Engineer: The site on this target, 6,7-dimethyl-8-ribityllumazine synthase from Valsaceae, mixes greasy side chains with acidic and polar ones across a helix and nearby loops. A binder has to cover the former without burying the latter unpartnered.

The target sequence is MAASPAPPASPASNKAILGIGLRSNSEFPESVVMENLAQQTALAKEAGFSVDTYFVEPQDPSKTLDVIRKAIRSRPQWDGVMIGFGVRGDPAHTSLFELAVNTCIEEIKPVPRFAFNVSPGSTVEALMRVFT

The starting design, a 93-residue minibinder, is SSGFKVTEKQVKEMLEELEKSDDPAVRKIVRFVRERVDGVKEKDEVKSFLEDIEEEVKDALKKAKSPESRRAIADAGMKLFRMLNRYFENKFN

The predicted pose of the binder on its target:
Amino acid sequence: MAASPAPPASPASNKAILGIGLRSNSEFPESVVMENLAQQTALAKEAGFSVDTYFVEPQDPSKTLDVIRKAIRSRPQWDGVMIGFGVRGDPAHTSLFELAVNTCIEEIKPVPRFAFNVSPGSTVEALMRVFT
Amino acid sequence: SSGFKVTEKQVKEMLEELEKSDDPAVRKIVRFVRERVDGVKEKDEVKSFLEDIEEEVKDALKKAKSPESRRAIADAGMKLFRMLNRYFENKFN
Repeated sequence: MAASPAPPASPASNKAILGIGLRSNSEFPESVVMENLAQQTALAKEAGFSVDTYFVEPQDPSKTLDVIRKAIRSRPQWDGVMIGFGVRGDPAHTSLFELAVNTCIEEIKPVPRFAFNVSPGSTVEALMRVFT
Repeated sequence: SSGFKVTEKQVKEMLEELEKSDDPAVRKIVRFVRERVDGVKEKDEVKSFLEDIEEEVKDALKKAKSPESRRAIADAGMKLFRMLNRYFENKFN
């Protein structure tokens, strides 16, 4: 007997998620951030989320804006935005967080849902909380 | 971040728990930390210590033989860095 076509393991729909983050921050070095992000991106895909993450430069607002705009244009639509805890949770990056949020609100149509993790390892949890 | 104090006792308890990991690479990283954390006496030694720990994590990831081990190493790294940063911030500030 031929096996029936395997049903997709993923949930009801795929969502395109724009990630905006830092490669490292005051709490976690790059190797820890990047490995946890890789693990969470793979798990997010299994859960029905295609997460494309772009990294910004806290010290260079103009370059940050250029990265975000390029990221927004990289797909015809985005269902959600995840701004990483390295940006949102550090008071030193408040203006960076504001720039990321406002650029996405103004330039992604329709306005996306936003999700926020609390560590590199909580990305899937945050997406599930917001989209289900 | 006074609401996130981490005491020396809590550090020792977490290191003991992490050292019970089934993954030998995780146990090696945790032992490296446990053997050295009490030797950090000054604020200006913290950065070098954390850099040494990152090198242990990078070496472990390079040598990891399975996805399960990479996940265990990544998880332990995240827990260690969050704990130690909070501990040293409270200890020296």

Analyst: Its third and fourth helices face the target's Phe28, Pro29 and Val32, a hydrophobic patch flanked by Glu27 and Glu35. Every structure and outcome we discuss is a computed prediction, not a measurement.

Engineer: Each step modifies the best design so far, the parent sequence. Take E54D, in helix 3. Glu54 lies against the target's Pro29 and Ser31 and hydrogen-bonds to Ser31. Which is predicted to bind more strongly, variant or parent?

Analyst: The variant appears stronger in the model and becomes the parent sequence. Asp54 keeps the Pro29 contact and the hydrogen bond, though it no longer packs against Ser31. A shorter side chain may make that bond at less cost in flexibility.

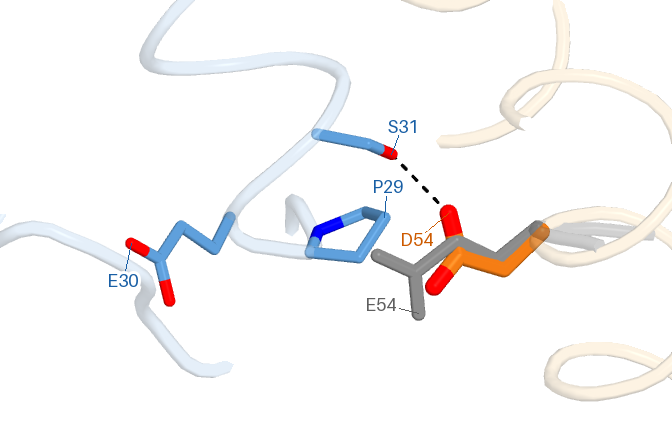
E54D near the target's Pro29, Glu30 and Ser31, with the old side chain gray, the new one orange and target residues blue. Dashes in these pictures mark polar contacts in a single prediction; a bond that most other predictions lack is treated as absent in the text.

Engineer: Now F81L with R86Q, in helix 4. Phe81 covers the target's Phe28, Pro29 and Val32, while Arg86 forms a salt bridge with its Glu27. Is the pair expected to enhance or reduce affinity?

Analyst: It is expected to reduce it greatly, and no reliable binding mode emerges. Losing aromatic surface or losing the charge pair could each be responsible.

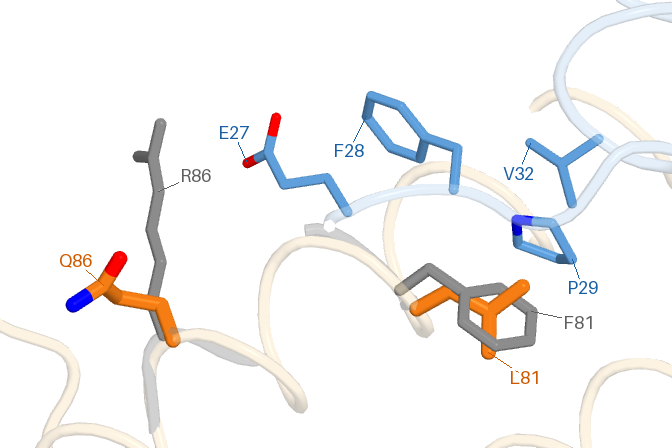
F81L and R86Q overlaid on the parent's pose, by the target's Glu27, Phe28, Pro29 and Val32.

Engineer: In helix 4, Ala74 touches the target's Glu35 and makes a backbone hydrogen bond to its Asn36. Which way does A74K move predicted binding?

Analyst: Steeply downward, with the binder's placement left uncertain. Lysine might seem a good partner for Glu35, but this position probably sits too close to the target helix for a long side chain.

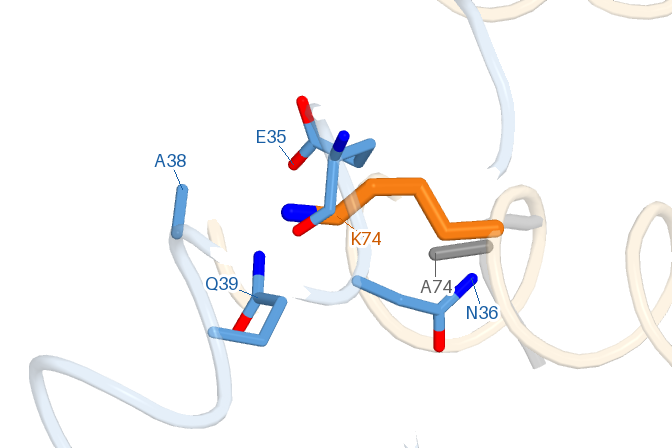
A74K overlaid on the parent's pose, by the target's Glu35, Asn36, Ala38 and Gln39.

Engineer: Arg70, also in helix 4, rests on the target's Glu35 and forms a salt bridge with it. Might R70N be expected to bind more poorly?

Analyst: Yes, much poorer binding is expected, and the model cannot dock it convincingly. Asparagine is neutral and short, so it presumably leaves that carboxylate without its partner.

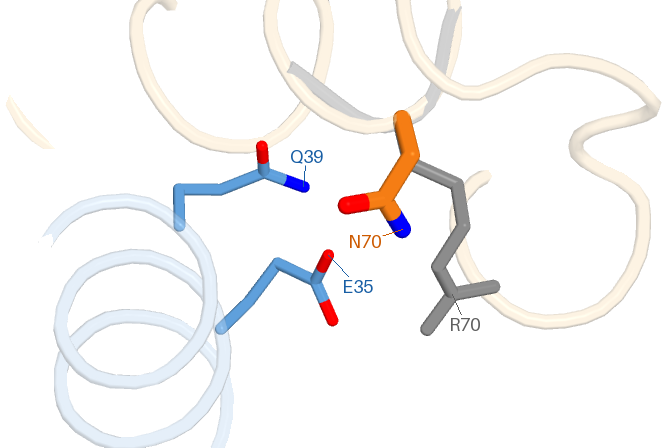
R70N overlaid on the parent's pose, by the target's Glu35 and Gln39.

Engineer: Lys58, in helix 3, leans on the target's Ser31. Tell me if K58V compromises predicted binding.

Analyst: Yes, modelled binding is compromised. Val58 only grazes Ser31, although the binder's Met78 picks up contact with the target's Pro120. Valine has less reach and suits a helix less well, and either might explain the loss.

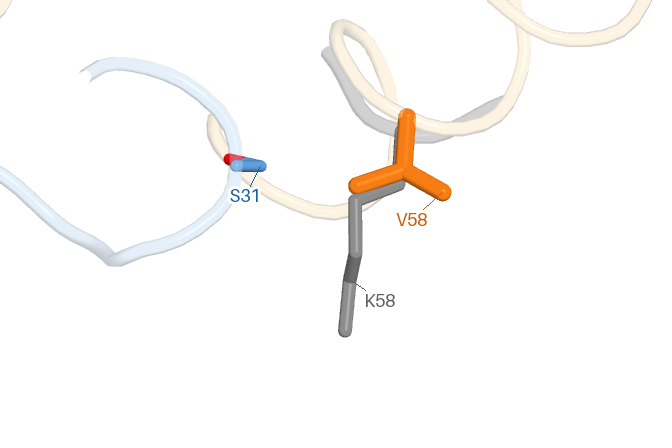
K58V beside the target's Ser31.

Engineer: Arg82, in helix 4, packs against the target's Glu27 and Phe28, forms a salt bridge with Glu27 and hydrogen-bonds to the Val118 backbone. True or false: R82Q would cost some predicted binding.

Analyst: True, the prediction is weaker. Gln82 retains only the Phe28 contact. Arginine's long, charged side chain seems to tie two target loops together in a way glutamine cannot.

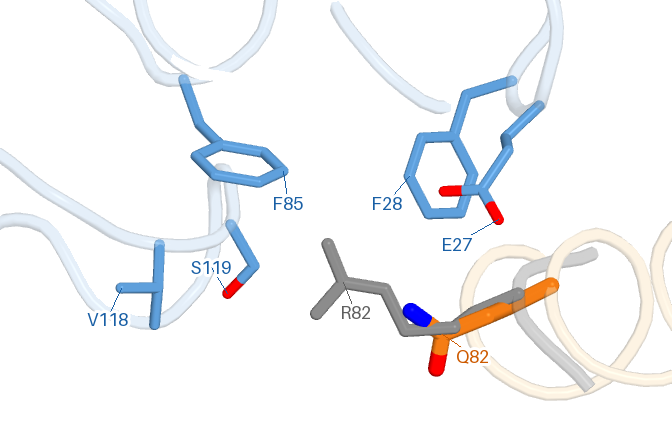
R82Q near the target's Glu27, Phe28, Val118 and Ser119.

Engineer: Next, M14L with M78L. Met14, in helix 1, has no persistent target contact, and Met78, in helix 4, touches the target's Phe28 and Gly121. How does the variant rank against the parent?

Analyst: The variant is predicted to bind more strongly, and both substitutions join the parent sequence. Leu14 still has no persistent contact. Leu78 nestles among the target's Phe28, Val32, Asn36, Ser119 and Pro120. Branched leucine plausibly fills that hollow better, but neither change appears alone, so an internal contribution from Leu14 remains possible.

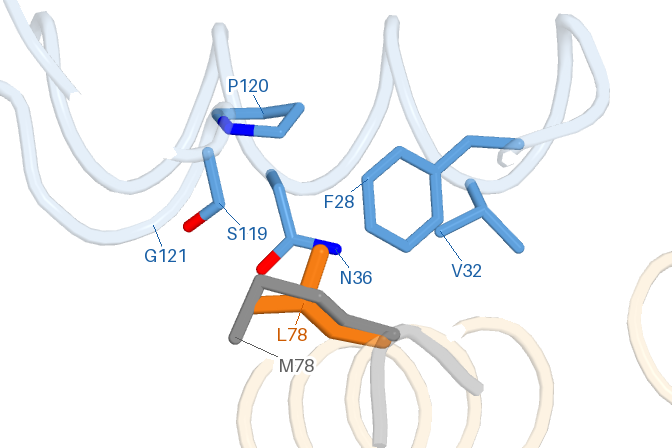
M78L among the target's Phe28, Val32, Asn36, Ser119, Pro120 and Gly121.

Engineer: Consider R70L with L78Q. Arg70 pairs with the target's Glu35, and Leu78 occupies that hollow by Phe28 and Val32. Enhancing or reducing, by the predictions?

Analyst: Strongly reducing is the expectation, with no dependable pose. A hydrocarbon now stands where a charge pair was, and an amide where nonpolar packing was. Both look mismatched, though this step cannot separate them.

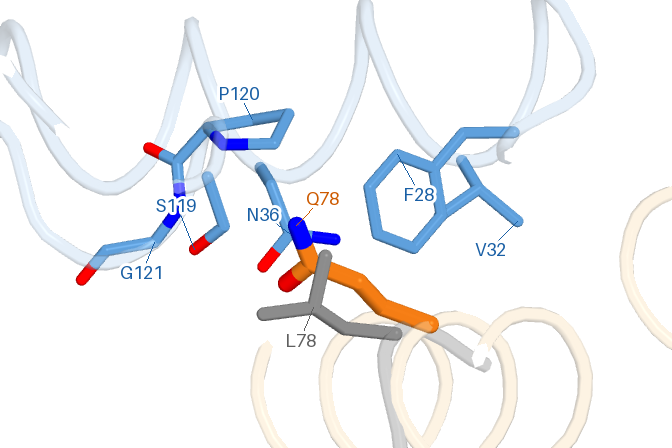
L78Q overlaid on the parent's pose, by the target's Phe28, Val32, Asn36 and Pro120.

Engineer: What about A74Q with R82K? Ala74 adjoins the target's Glu35 and Asn36, and Arg82 links its Glu27, Phe28 and Val118. In which direction does modelled binding go?

Analyst: Predicted binding deteriorates sharply, and no trustworthy complex forms. Glutamine may crowd position 74, as lysine seemed to. Lys82 keeps the charge without arginine's spread of hydrogen-bond donors, but its own effect is unknown.

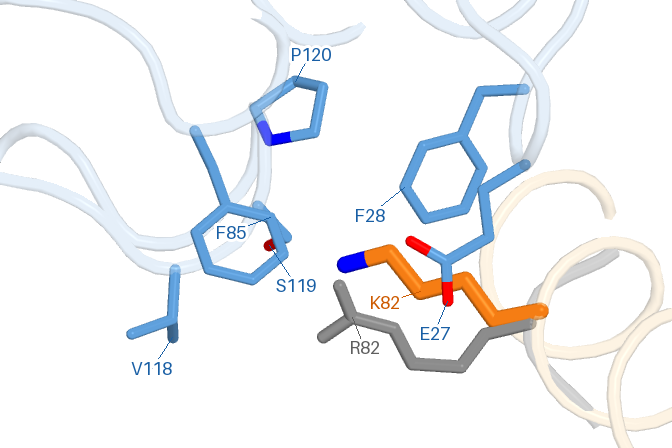
R82K overlaid on the parent's pose, by the target's Glu27, Phe28 and Val118.

Engineer: Take R70L alone, replacing the arginine paired with the target's Glu35. Might we expect poorer binding?

Analyst: Yes, far poorer binding is expected. The binder shifts, and Leu70 merely brushes the target's Gln39. This substitution is damaging even without L78Q. Since polar asparagine and nonpolar leucine both fare badly, the likely requirement is a positive charge that reaches Glu35.

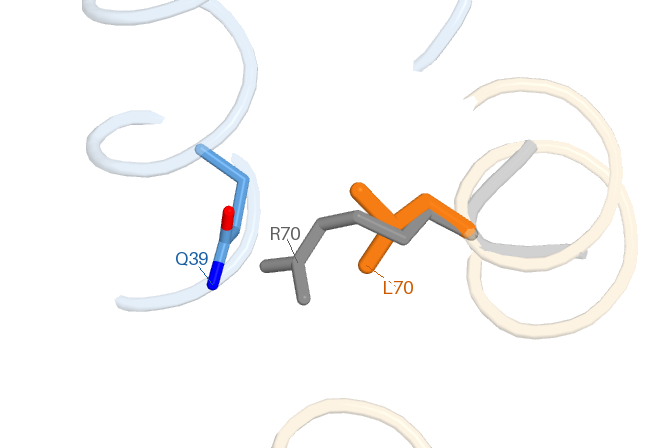
R70L near the target's Gln39, with the old binder superimposed on the new pose.

Engineer: Gly77, in helix 4, makes only slight contact with the target's Val32. Does G77A compromise binding in the model?

Analyst: No, predicted binding is intact and about the same, so the parent keeps glycine. Ala77 does pack against Val32. There is apparently room for a methyl group, but the added contact brings no clear gain.

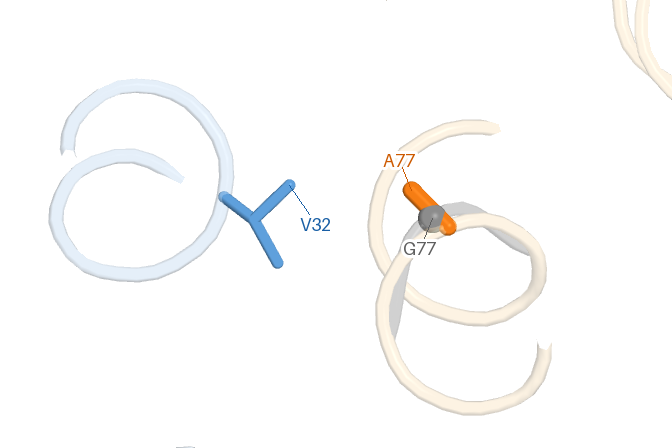
G77A beside the target's Val32.

Engineer: Now D54A with P67V. Asp54 touches the target's Pro29 and hydrogen-bonds to its Ser31, while Pro67, in helix 4, skims its Gln39. True or false: the pair would cost predicted binding.

Analyst: True, much of the modelled binding is lost, and the pose is unresolved. Alanine cannot make the side-chain hydrogen bond, and replacing proline may alter the local backbone. Either could matter.

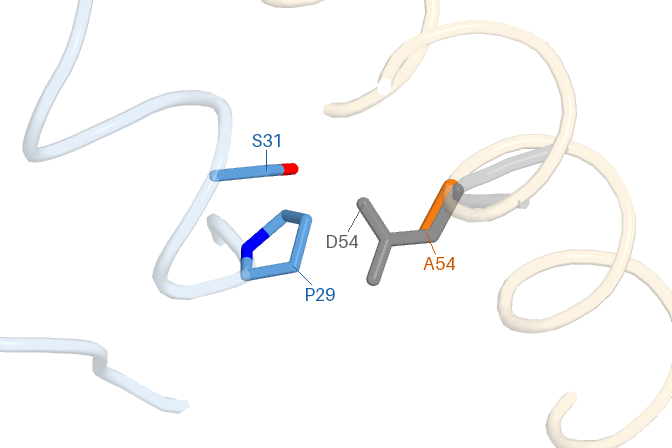
D54A overlaid on the parent's pose, by the target's Pro29 and Ser31.

Engineer: Rank L78V with F81L against the parent. Both original residues press on the target's Phe28 and Val32, with Leu78 extending to Asn36, Ser119 and Pro120, and Phe81 to Pro29.

Analyst: The parent is predicted to bind far more strongly, and the variant has no credible docking arrangement. Both replacements are hydrophobic but smaller, which suggests that this patch needs volume and shape as well. F81L again comes with another change, so its share is unclear.

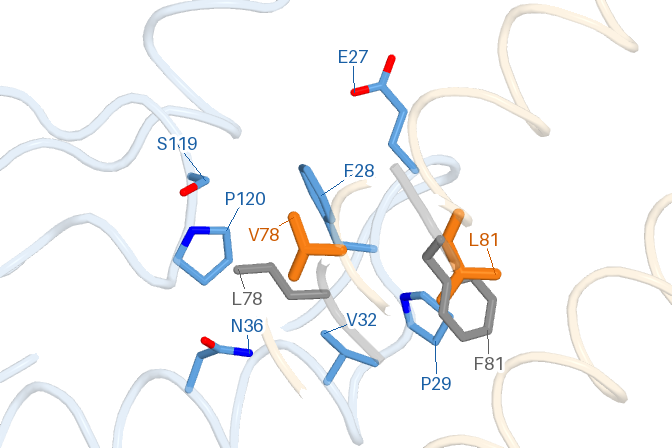
L78V and F81L by the target's Phe28, Pro29, Val32, Asn36 and Pro120.

Engineer: Next, R71D with A74L. Arg71, in helix 4, lies on the target's Gln39, and Ala74 meets its Glu35 and Asn36. Is affinity expected to rise or fall?

Analyst: It is expected to fall a long way. The binder shifts, Asp71 has no lasting contact, and Leu74 touches the target's Val32 and Glu35 without the Asn36 hydrogen bond. The binder's Leu61 loses Glu35 and its Leu78 loses Val32. Its Asp54 trades Pro29 for packing and a backbone hydrogen bond at Ser31, and approaches the like-charged Glu30. Leucine may wedge the helices apart, though the charge reversal could contribute.

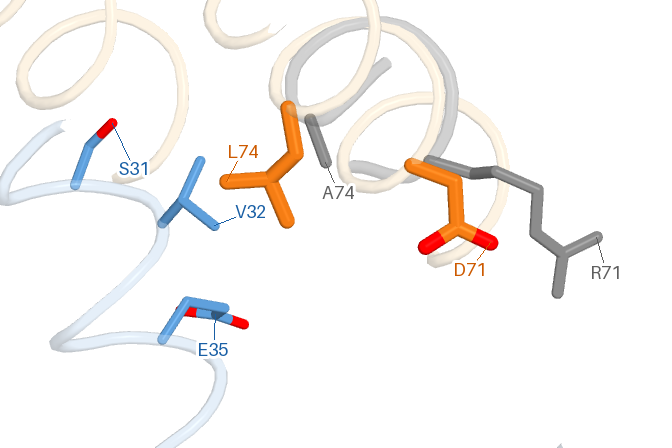
A74L and R71D with the target's Ser31, Val32 and Glu35, the old binder superimposed on the new pose.

Engineer: Take F81S with R82S. Phe81 spans the target's Phe28, Pro29 and Val32, and Arg82 engages its Glu27, Phe28 and Val118. Which way does predicted binding move?

Analyst: Far downward. Both serines still touch Phe28, and Ser82 hydrogen-bonds to Glu27. However, the Pro29 and Val32 packing, the salt bridge and the Val118 bond disappear from these positions. Such small side chains probably leave the patch poorly covered.

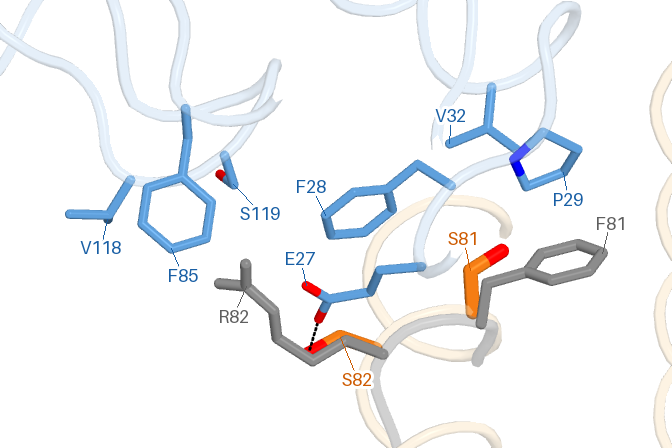
F81S and R82S by the target's Glu27, Phe28, Pro29, Val32 and Val118.

Engineer: Consider L61Q with R82H. Leu61, in helix 3, packs against the target's Glu35, and Arg82 bridges its Glu27 and Val118. Might this variant be expected to bind more poorly?

Analyst: Yes, it is expected to be much poorer, with no firm placement. Histidine is shorter than arginine and mostly neutral, so it probably cannot sustain that bridge. The effect of Gln61 cannot be singled out.

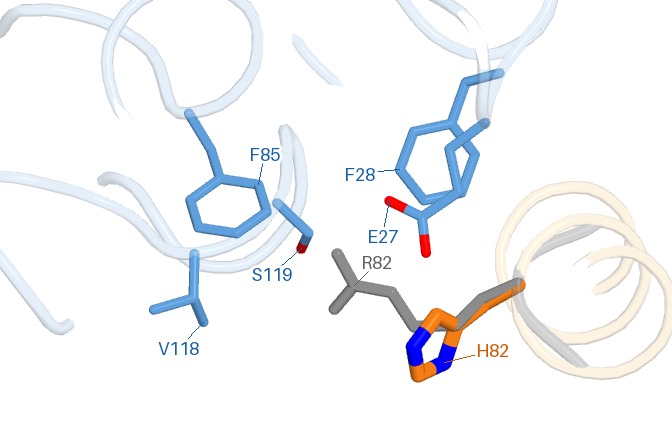
R82H overlaid on the parent's pose, by the target's Glu27, Phe28 and Val118.

Engineer: Val57, in helix 3, lightly touches the target's Ser31 and Val32. Tell me whether V57T compromises modelled binding.

Analyst: Yes, the prediction is severely compromised, and the model settles on no pose. Such light contacts do not explain that. Threonine is similar in shape, so its hydroxyl may be unwelcome in a partly buried spot.

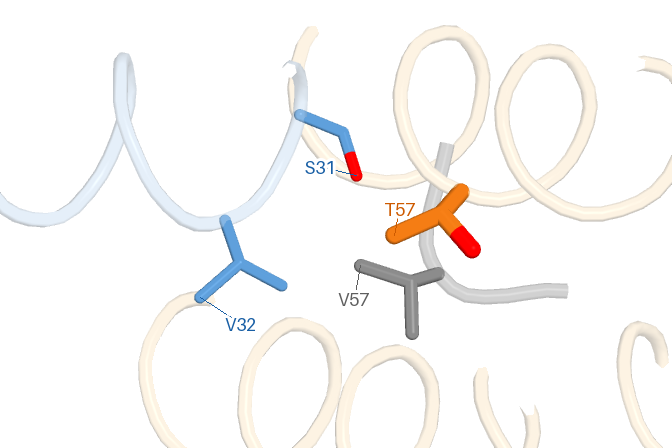
V57T beside the target's Ser31 and Val32.

Engineer: Now P67A with L78I. Pro67 grazes the target's Gln39, and Leu78 meets its Phe28, Val32, Asn36, Ser119 and Pro120. True or false: this costs predicted binding.

Analyst: True, the computed loss is large. Ala67 has no stable contact, and Ile78 keeps Phe28 and Val32 but lets go of the rest. Branching next to the backbone may fit the hollow poorly, although losing the proline could also be to blame.

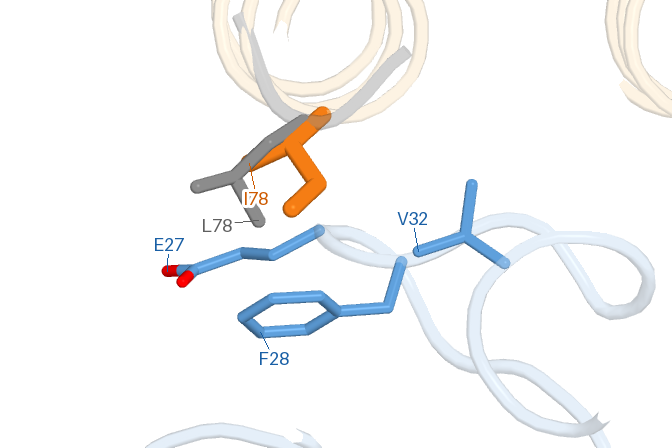
L78I near the target's Glu27, Phe28 and Val32, with the old binder superimposed on the new pose.

Engineer: Which design comes out best overall?

Analyst: The one carrying M14L, E54D and M78L. It is predicted to bind far better than the starting design, with a confidently modelled interface.

Its sequence is SSGFKVTEKQVKELLEELEKSDDPAVRKIVRFVRERVDGVKEKDEVKSFLEDIDEEVKDALKKAKSPESRRAIADAGLKLFRMLNRYFENKFN

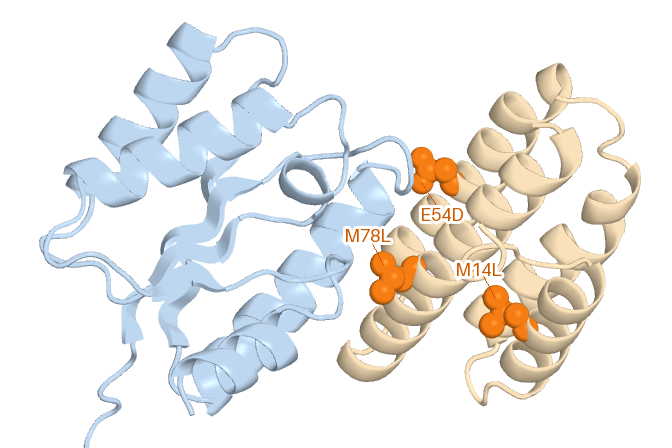
The final complex, with the target pale blue, the binder pale orange and side chains that differ from the start as orange spheres.

Engineer: So what does this target want from a binder?

Analyst: The predictions favor a closely fitted hydrophobic center, with the binder's Leu78 and Phe81 over the target's Phe28, Pro29 and Val32, and Leu78 reaching Pro120. That preference rests on combined substitutions. Single substitutions support arginines on either side, Arg70 for the target's Glu35 and Arg82 for its Glu27 and Val118 backbone. The binder's Asn85 and Arg86 also engage Glu27, and Arg71 rests on Gln39, though their individual worth is unknown.

Along the binder's helix 3, the predictions favor a short Asp54 bonded to the target's Ser31, a nonpolar Val57 and a long Lys58, with Leu61 lying against Glu35. Binder position 74 seems to need a small residue, while 77 accepts glycine or alanine. They argue against bulk at 74, neutral replacements at 70 or 82, and smaller, polar or differently branched side chains in the hydrophobic center.